# Tuning a nanobody against a DUF4258 domain-containing protein

The target, a DUF4258 domain-containing protein: MVAMKFKCTQYFQAVRTRPDRAMIEDDWILRTLQSPDHEVIQADGRIRRWKRIEEREGRYLRVILLPDGETVHNAFFDRRFKL

The starting nanobody: QVQLVESGGGSVQAGGSLRLSCAASGSISNIIFTGWYRQAPGKQRELVAAIIKGGRLLYADFVKGRFTISRDNAKNTVYLQMNSLKPEDTAVYYCKAETTTSGWYVRLFDYWGQGTQVTVSS

This is the structural model for those sequences.
Amino acid sequence: MVAMKFKCTQYFQAVRTRPDRAMIEDDWILRTLQSPDHEVIQADGRIRRWKRIEEREGRYLRVILLPDGETVHNAFFDRRFKL
Amino acid sequence: QVQLVESGGGSVQAGGSLRLSCAASGSISNIIFTGWYRQAPGKQRELVAAIIKGGRLLYADFVKGRFTISRDNAKNTVYLQMNSLKPEDTAVYYCKAETTTSGWYVRLFDYWGQGTQVTVSS
């Protein structure tokens, strides 16, 4: 399956292979990038986007982008986020 | 590699103006963030203003419209116009650039200038 992909940092690539991150699907990250439920721009220019992931009991996935608005640096389920 | 050279610092009386310049050279095509930080004695370094890729501007709350960041693409230079200066603006001002490598899997690098002193007397 070579459909869609996103730019990411080598940090993101390394940490996503860990057991606590490996379940996060690329499709969920892409949905968060393309159609976020919420977005906050940090003081350092990095961008946080959240998306509700129905396949995981409606938990919110947080994706962190670099200031270029396109490079994924981090992704994890955010237990504290409420819309 | 990116090299950053700041200029334009100096001493000025309160209410005065200074214009800082940050000239970038080297592998500048992959800069995604250029910004000004400042550090006063005994304080942590803090963001003042930045230009991010795509042209979006960021300002710290304490700027309150007194400073303006801009870019001259022909000179690869970012400027900080500082107006209505106050003694509390006294600090060393540093230029920072963030870059990525090319491709789908990128490395992130930070580059800093040497700093330029700004002193505002009452």
């Amino acid at each position: 399956m070579v459909a869609m992909k996103f730019k990411c940092t080598q940090y993101f690539q390394a940490v996503r292979t860990r057991p606590d991150r490996a379940m996060i699907e690329d499709d969920w990250i892409l949905r968060t990038l393309q159609s976020p439920d919420h977005e906050v721009i940090q003081a350092d220019g990095r961008i946080r986007r959240w998306k509700r992931i129905e396949e995981r009991e409606g938990r919110y996935l947080r994706v962190i982008l670099l200031p270029d608005g396109e490079t994924v640096h981090n992704a994890f389920f955010d237990r504290r986020f409420k819309l | 590699q990116v090299q950053l050279v700041e200029s334009g610092g100096g001493s000025v009386q309160a209410g005065g103006s200074l214009r800082l310049s940050c000239a970038a050279s080297g592998s500048i095509s992959n800069i995604i963030f250029t910004g000004w930080y400042r550090q006063a004695p005994g304080k942590q370094r803090e963001l003042v203003a930045a230009i991010i890729k795509g042209g979006r501007l960021l300002y710290a709350d304490f700027v309150k419209g007194r400073f303006t960041i801009s870019r001259d693409n022909a000179k690869n230079t970012v400027y900080l116009q500082m107006n209505s200066l106050k003694p509390e603006d006294t600090a060393v001002y540093y230029c920072k650039a963030e870059t990525t490598t090319s491709g789908w899997y990128v490395r992130l690098f930070d580059y800093w200038g040497q700093g330029t002193q700004v002193t505002v007397s009452s």

The nanobody's CDR3 loop forms backbone hydrogen bonds with target Cys8 and Gln10, where a loop runs into a helix. CDR1 and CDR2 cover a second target loop, Leu66 to Asp68, and CDR2 also reaches target Ile41 on a strand.

Numbering is sequential along each chain rather than by an antibody scheme, and residues are the nanobody's unless marked as the target's. Every structure and outcome here is computed, and no binding has been measured. Each candidate is made from the baseline, the best design so far, and compared with it.

## Candidate 1

Q: What does Arg56Leu + Leu108Phe, in CDR2 and CDR3, do?

A: Computed binding goes down sharply. In the baseline, Arg56 rests on target Ile41 and Leu108 on target Leu66. The mutations remove a charge and add a bulky ring, but the model cannot place this nanobody reliably, so the cause stays open.

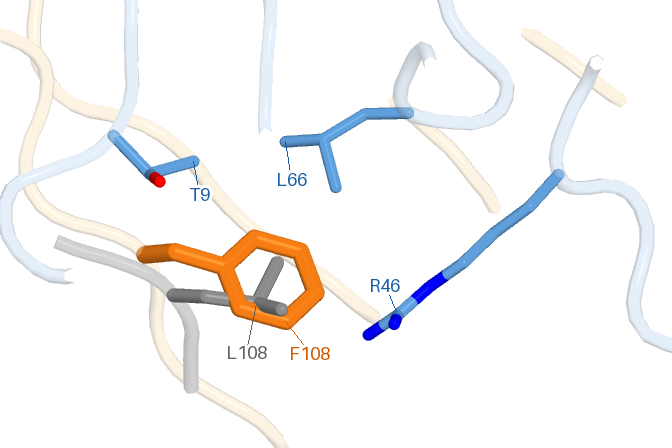
Leu108Phe is shown with the old side chain gray, the new one orange, and target Thr9, Arg46 and Leu66 blue. Here and below, any dashes link polar atoms that lie close in one sampled model; the text counts only contacts that most of the models share.

## Candidate 2

Q: How does Trp104Tyr + Val106His, both in CDR3, fare?

A: It is far less likely to bind, by the model. Both original residues hydrogen-bond to the target backbone, with Trp104 covering target Lys5 to Lys7 and Val106 touching target Thr9. A smaller ring at 104 or a larger, polar group at 106 may upset this pairing, though no dependable structure emerges.

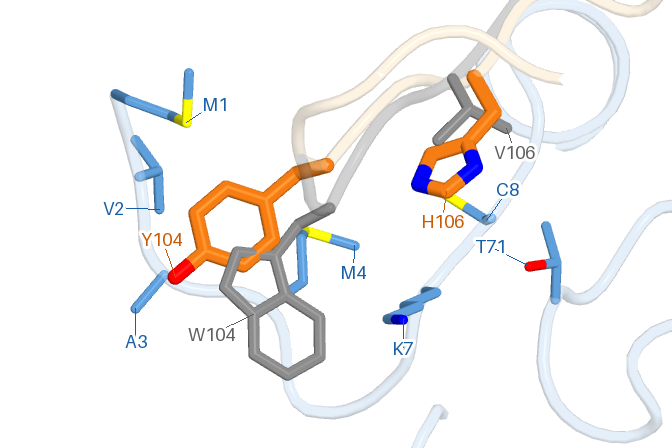
Trp104Tyr + Val106His appears near target Met4, Lys7, Cys8 and Thr71.

## Candidate 3

Q: What about Phe33Arg + Val106Leu, in CDR1 and CDR3?

A: Computed binding drops steeply, and the docking becomes uncertain. Phe33 normally lies against target Pro67, a nonpolar surface that may suit arginine poorly. Leucine could also be too long for valine's place beside target Thr9.

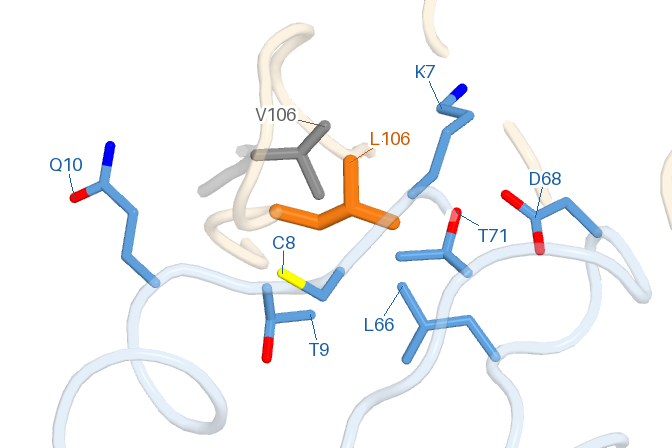
Val106Leu is overlaid on the baseline's pose, near target Lys7 to Gln10, Leu66 and Thr71.

## Candidate 4

Q: What follows from Gly103Ile in CDR3?

A: The model rates it much less likely to bind and finds no convincing placement. Gly103 only grazes target Lys7, so its value may lie in letting the loop bend in ways a branched residue resists.

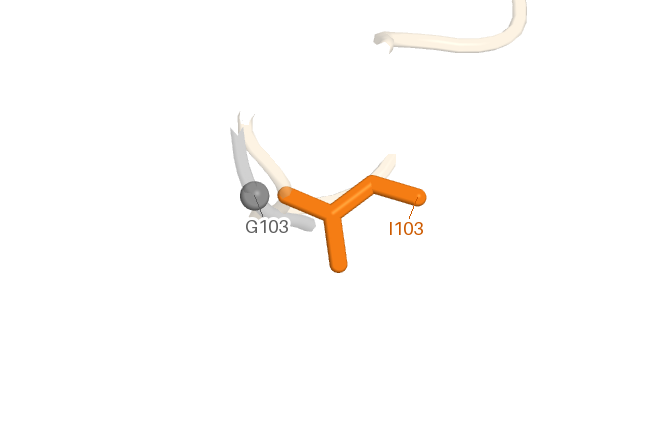
Gly103Ile is shown with no target residue close enough to draw.

## Candidate 5

Q: Where does Arg56Leu + Val106Ala, in CDR2 and CDR3, lead?

A: Computed binding goes down. Leu56 still meets target Ile41, and Thr101 gains a backbone hydrogen bond to target Lys7. Ala106 keeps its backbone bonds but loses valine's contact with target Thr9. That lost packing or the missing charge at 56 could be responsible.

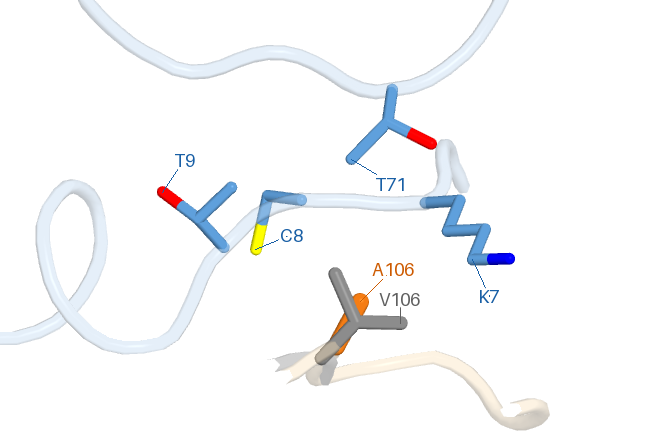
Val106Ala sits beside target Lys7, Cys8, Thr9 and Thr71.

## Candidate 6

Q: How does Ile52Thr + Arg107Lys, in CDR2 and CDR3, compare?

A: It is more likely to bind, by the model, and becomes the baseline. The smaller, polar Thr52 still touches target Pro67, and Lys107 keeps both a positive charge and the contact with target Gln10. Phe33 gains target Asp44, while Lys53 leaves target Asp68. These shifts do not clearly explain the gain or single out either mutation.

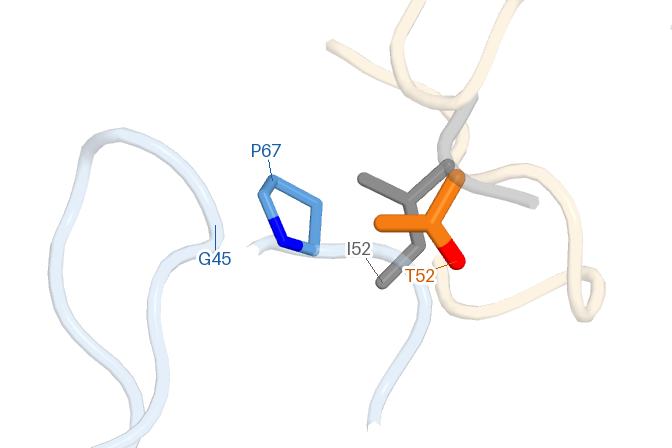
Ile52Thr is drawn with target Gly45 and Pro67.

## Candidate 7

Q: What happens with Gly103Gln + Val106Ile in CDR3?

A: Computed binding falls a long way, leaving no trustworthy pose. Glutamine may restrict the loop near target Lys7, as isoleucine may have done there. The extra carbon at 106 could also crowd the backbone pairing with target Cys8 and Gln10.

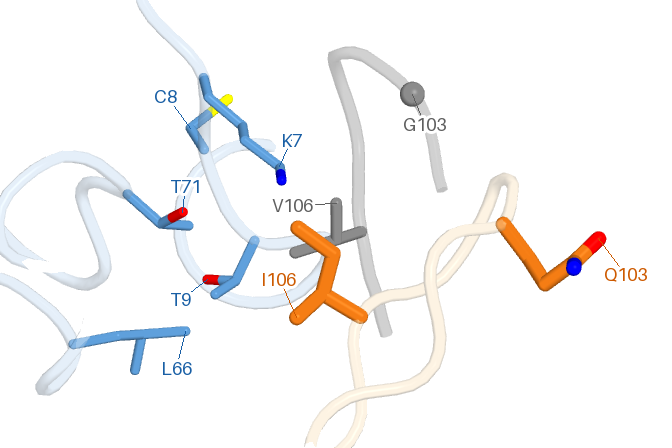
Gly103Gln + Val106Ile appears with target Lys7 to Thr9, Leu66 and Thr71.

## Candidate 8

Q: And Trp104Arg + Lys107Ile, also in CDR3?

A: By the model, binding is far less likely. Arg104 keeps the backbone bond to target Cys8 but trades tryptophan's spread over target Lys5 to Lys7 for packing and a hydrogen bond at target Met4. Ile107 still touches target Gln10. Putting a positive charge near two target lysines may be part of the cost.

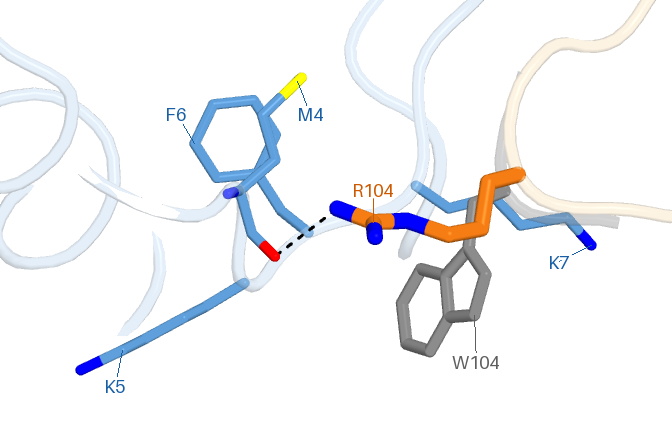
Trp104Arg is shown alongside target Met4 to Lys7.

## Candidate 9

Q: What comes of Ile32Tyr + Thr100Tyr, in CDR1 and CDR3?

A: Computed binding goes down heavily. In the baseline, Ile32 fits against target Leu66, Pro67 and Asp68, while Thr100 just brushes that leucine. Two large rings may overfill this space, but the predicted complex is too uncertain to tell.

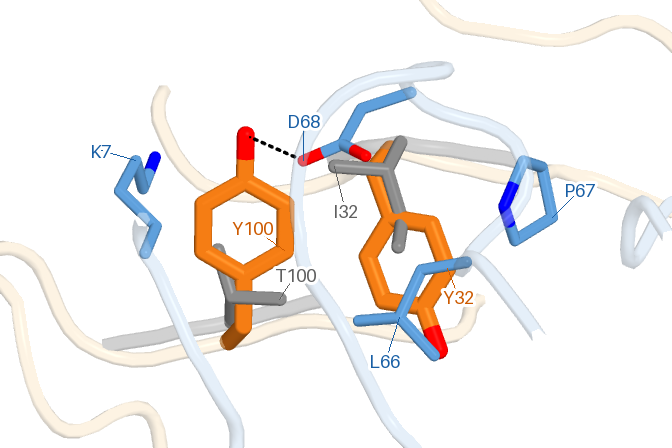
Ile32Tyr + Thr100Tyr is drawn with target Lys7 and Leu66 to Asp68.

## Candidate 10

Q: What does Gly54Leu do in CDR2?

A: Computed binding goes up, and the mutation joins the baseline. Glycine has no steady contact, whereas leucine reaches target Asp68. Lys53 returns to that aspartate, and Arg56 forms a salt bridge with target Glu39. The added side chain seems to seat CDR2 better as a whole.

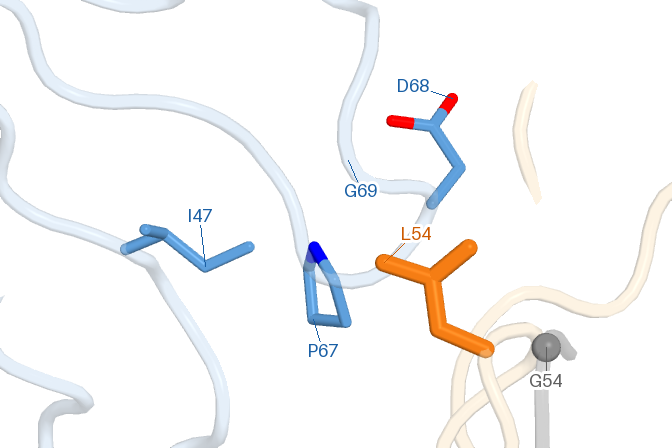
Gly54Leu appears near target Ile47 and Pro67 to Gly69.

## Candidate 11

Q: How does Leu54Asn + Trp104Arg, in CDR2 and CDR3, turn out?

A: This candidate is much less likely to bind, by the model. Polar Asn54 only skims target Pro67 to Gly69. Arg104 again gives up target Lys5 to Lys7 for target Met4, which Tyr105 now touches too. Lost packing in either loop could matter.

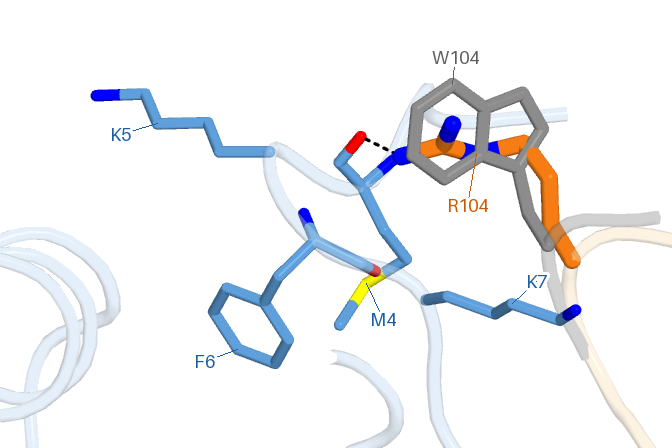
Trp104Arg is drawn with target Met4, Lys5, Phe6 and Lys7.

## Candidate 12

Q: What about Leu54Asn + Lys107Ile, in the same two loops?

A: Computed binding is sharply down. Asn54 again lacks leucine's close fit on target Asp68, while Ile107 stays on target Gln10 without lysine's charge. The visible loss is at 54, but both mutations may contribute.

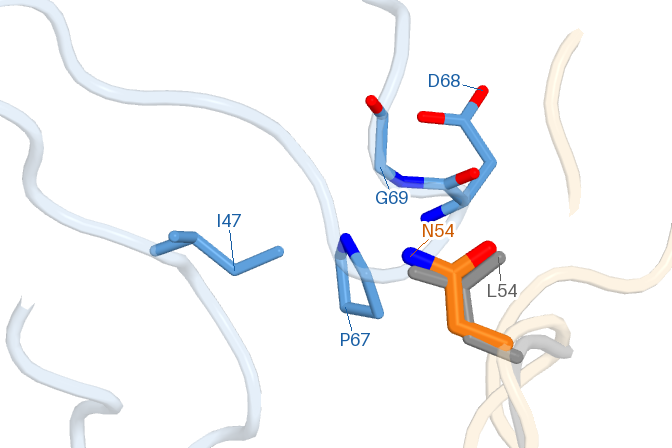
Leu54Asn sits near target Ile47 and Pro67 to Gly69.

## Candidate 13

Q: What does CDR3's Lys107Ile do alone?

A: The nanobody is less likely to bind, by the model. Contact with target Gln10 survives, but Trp104 shifts from target Lys5 to Met4, and Val106 from target Thr9 to Thr71. A branched, uncharged residue apparently displaces its neighbours. The milder drop than in candidate 12 suggests that Asn54 carries its own cost there.

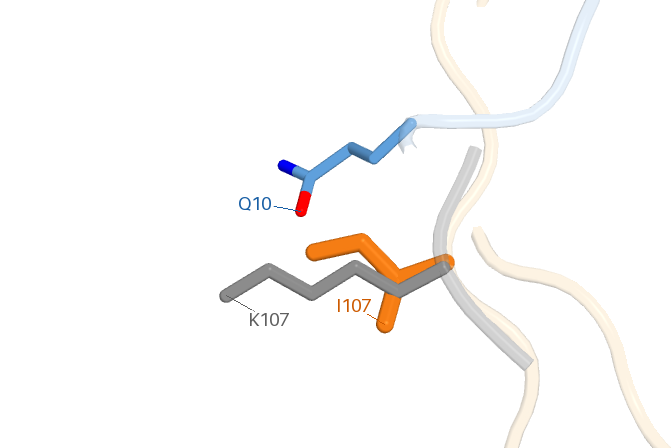
Lys107Ile is shown beside target Gln10.

## Candidate 14

Q: How does CDR3's Gly103Gln fare by itself?

A: Computed binding goes far down. Glutamine grazes target Lys7 just as glycine does, so contacts do not explain it. Taken with Gly103Ile, the result suggests that the loop needs glycine's backbone freedom.

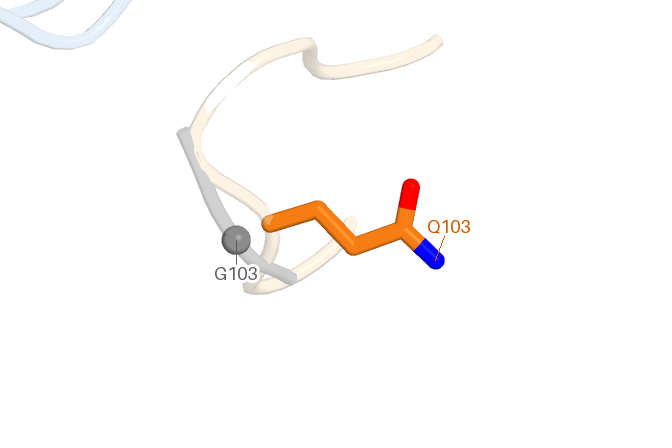
Gly103Gln appears with no target residue within drawing range.

## Candidate 15

Q: What results from Ile32Tyr + Leu108Tyr, in CDR1 and CDR3?

A: The model finds binding much less likely. Tyr32 retains isoleucine's partners, but Tyr108 leaves target Leu66 for target Thr9 and His73, and Phe33 loses target Asp44. Breaking the nonpolar leucine pairing may hurt, as may the added bulk at 32.

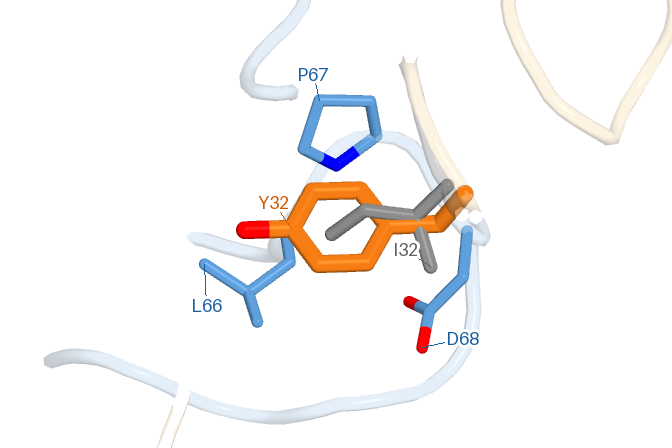
Ile32Tyr is drawn with target Leu66, Pro67 and Asp68.

## Candidate 16

Q: Where does Phe33Tyr + Thr52Asn, in CDR1 and CDR2, lead?

A: Computed binding drops greatly. Tyr33 keeps phenylalanine's contacts, Asn52 and Lys53 gain hydrogen bonds to the backbone of target Pro67, and Leu58 reaches target Ile41. These contacts do not account for the loss. Perhaps stripping water from the new polar groups costs more than the bonds repay.

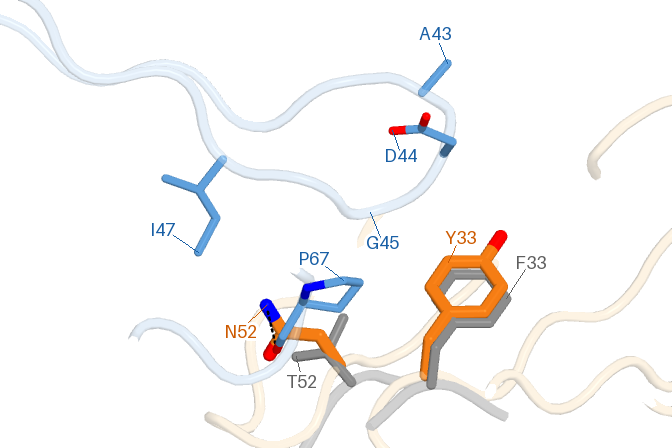
Phe33Tyr + Thr52Asn appears with target Ala43 to Gly45, Ile47 and Pro67.

## Candidate 17

Q: What happens with Phe33Leu + Tyr105Leu, in CDR1 and CDR3?

A: Binding is more likely, by the model, and both mutations enter the baseline. Leu33 keeps target Pro67 but releases target Asp44 and Gly45, and Leu58 picks up that glycine. Leu105 holds target Cys8 and Gln13 and adds target Gln10, while Trp104 trades target Lys5 for Met4. Compact nonpolar side chains may fit better than rings, though neither mutation is tested alone.

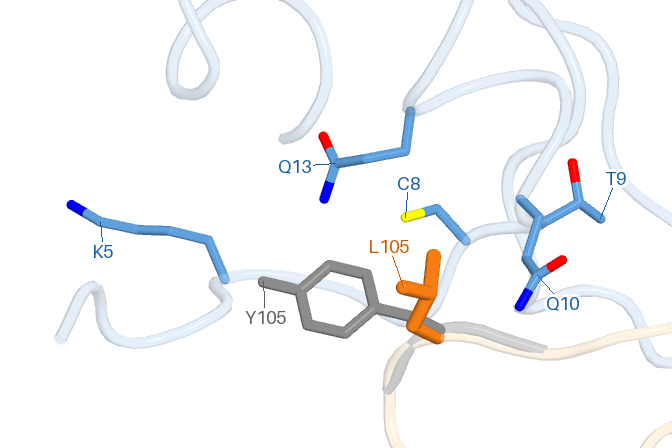
Tyr105Leu is shown with target Lys5, Cys8 to Gln10, and Gln13.

## Candidate 18

Q: How does Trp104Pro in CDR3 compare?

A: Computed binding goes down. Proline keeps target Met4 and the backbone bond to target Cys8, but loses target Phe6 and Lys7. Leu105 now touches target Met4 and Val106 target Lys7, apparently too little to replace tryptophan's broad surface.

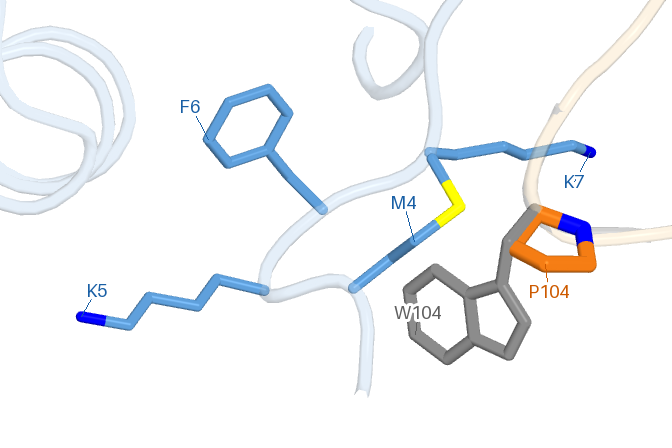
Trp104Pro sits alongside target Met4 to Lys7.

## Candidate 19

Q: What does Trp104Tyr + Val106Asn do in CDR3?

A: It leaves the nanobody far less likely to bind, by the model. Tyr104 preserves tryptophan's partners. Asn106 keeps the backbone pairing and adds a hydrogen bond to target Cys8, but swaps target Thr9 for Thr71, while Leu105 loses target Cys8. A polar group may suit 106 poorly, though the smaller ring at 104 could share the blame.

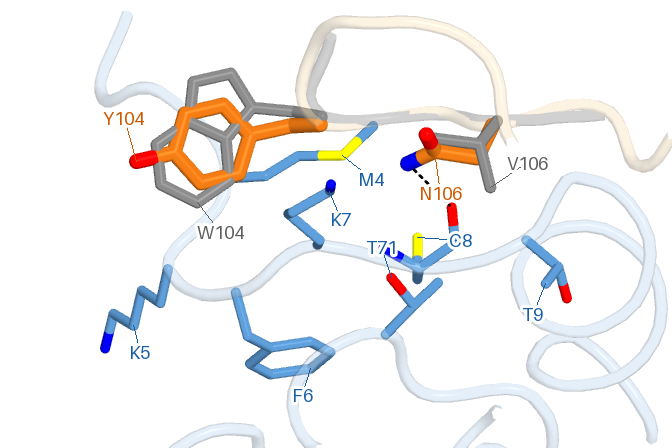
Trp104Tyr + Val106Asn is drawn with target Met4 to Thr9 and Thr71.

## What this target wants

The best design is candidate 17, carrying Phe33Leu + Ile52Thr + Gly54Leu + Tyr105Leu + Arg107Lys. By the model, it is far more likely to bind than the starting nanobody, and its interface is confidently predicted.

Its sequence: QVQLVESGGGSVQAGGSLRLSCAASGSISNIILTGWYRQAPGKQRELVAAITKLGRLLYADFVKGRFTISRDNAKNTVYLQMNSLKPEDTAVYYCKAETTTSGWLVKLFDYWGQGTQVTVSS

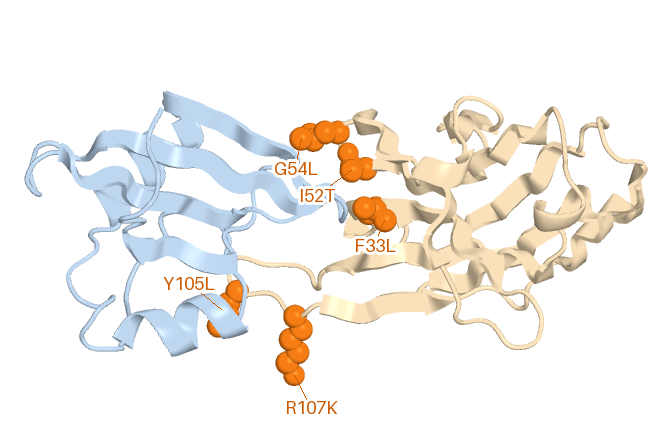
The final complex shows the target in pale blue and the nanobody in pale orange, with side chains changed from the start as orange spheres.

In CDR3, the predictions favor backbone pairing with target Cys8 and Gln10, supported by a flexible Gly103, a broad Trp104 and a compact, nonpolar Val106. Leu105 and a long, positive residue at 107 meet the target helix, and Leu108 rests on target Leu66.

In CDR1 and CDR2, they favor modest side chains around target Leu66 to Asp68: Ile32, Leu33, Thr52 and Leu54, whose benefit is shown in isolation. Lys53 and Arg56 complement the acidic target residues Asp68 and Glu39.

The predictions disfavor replacing Gly103, proline at 104 and isoleucine at 107. On the less direct evidence of paired mutations, they also disfavor changing Val106, arginine at 104, rings at 32 or 108, and asparagine at 52 or 54. An extra hydrogen bond is, by itself, no sign that computed binding will go up.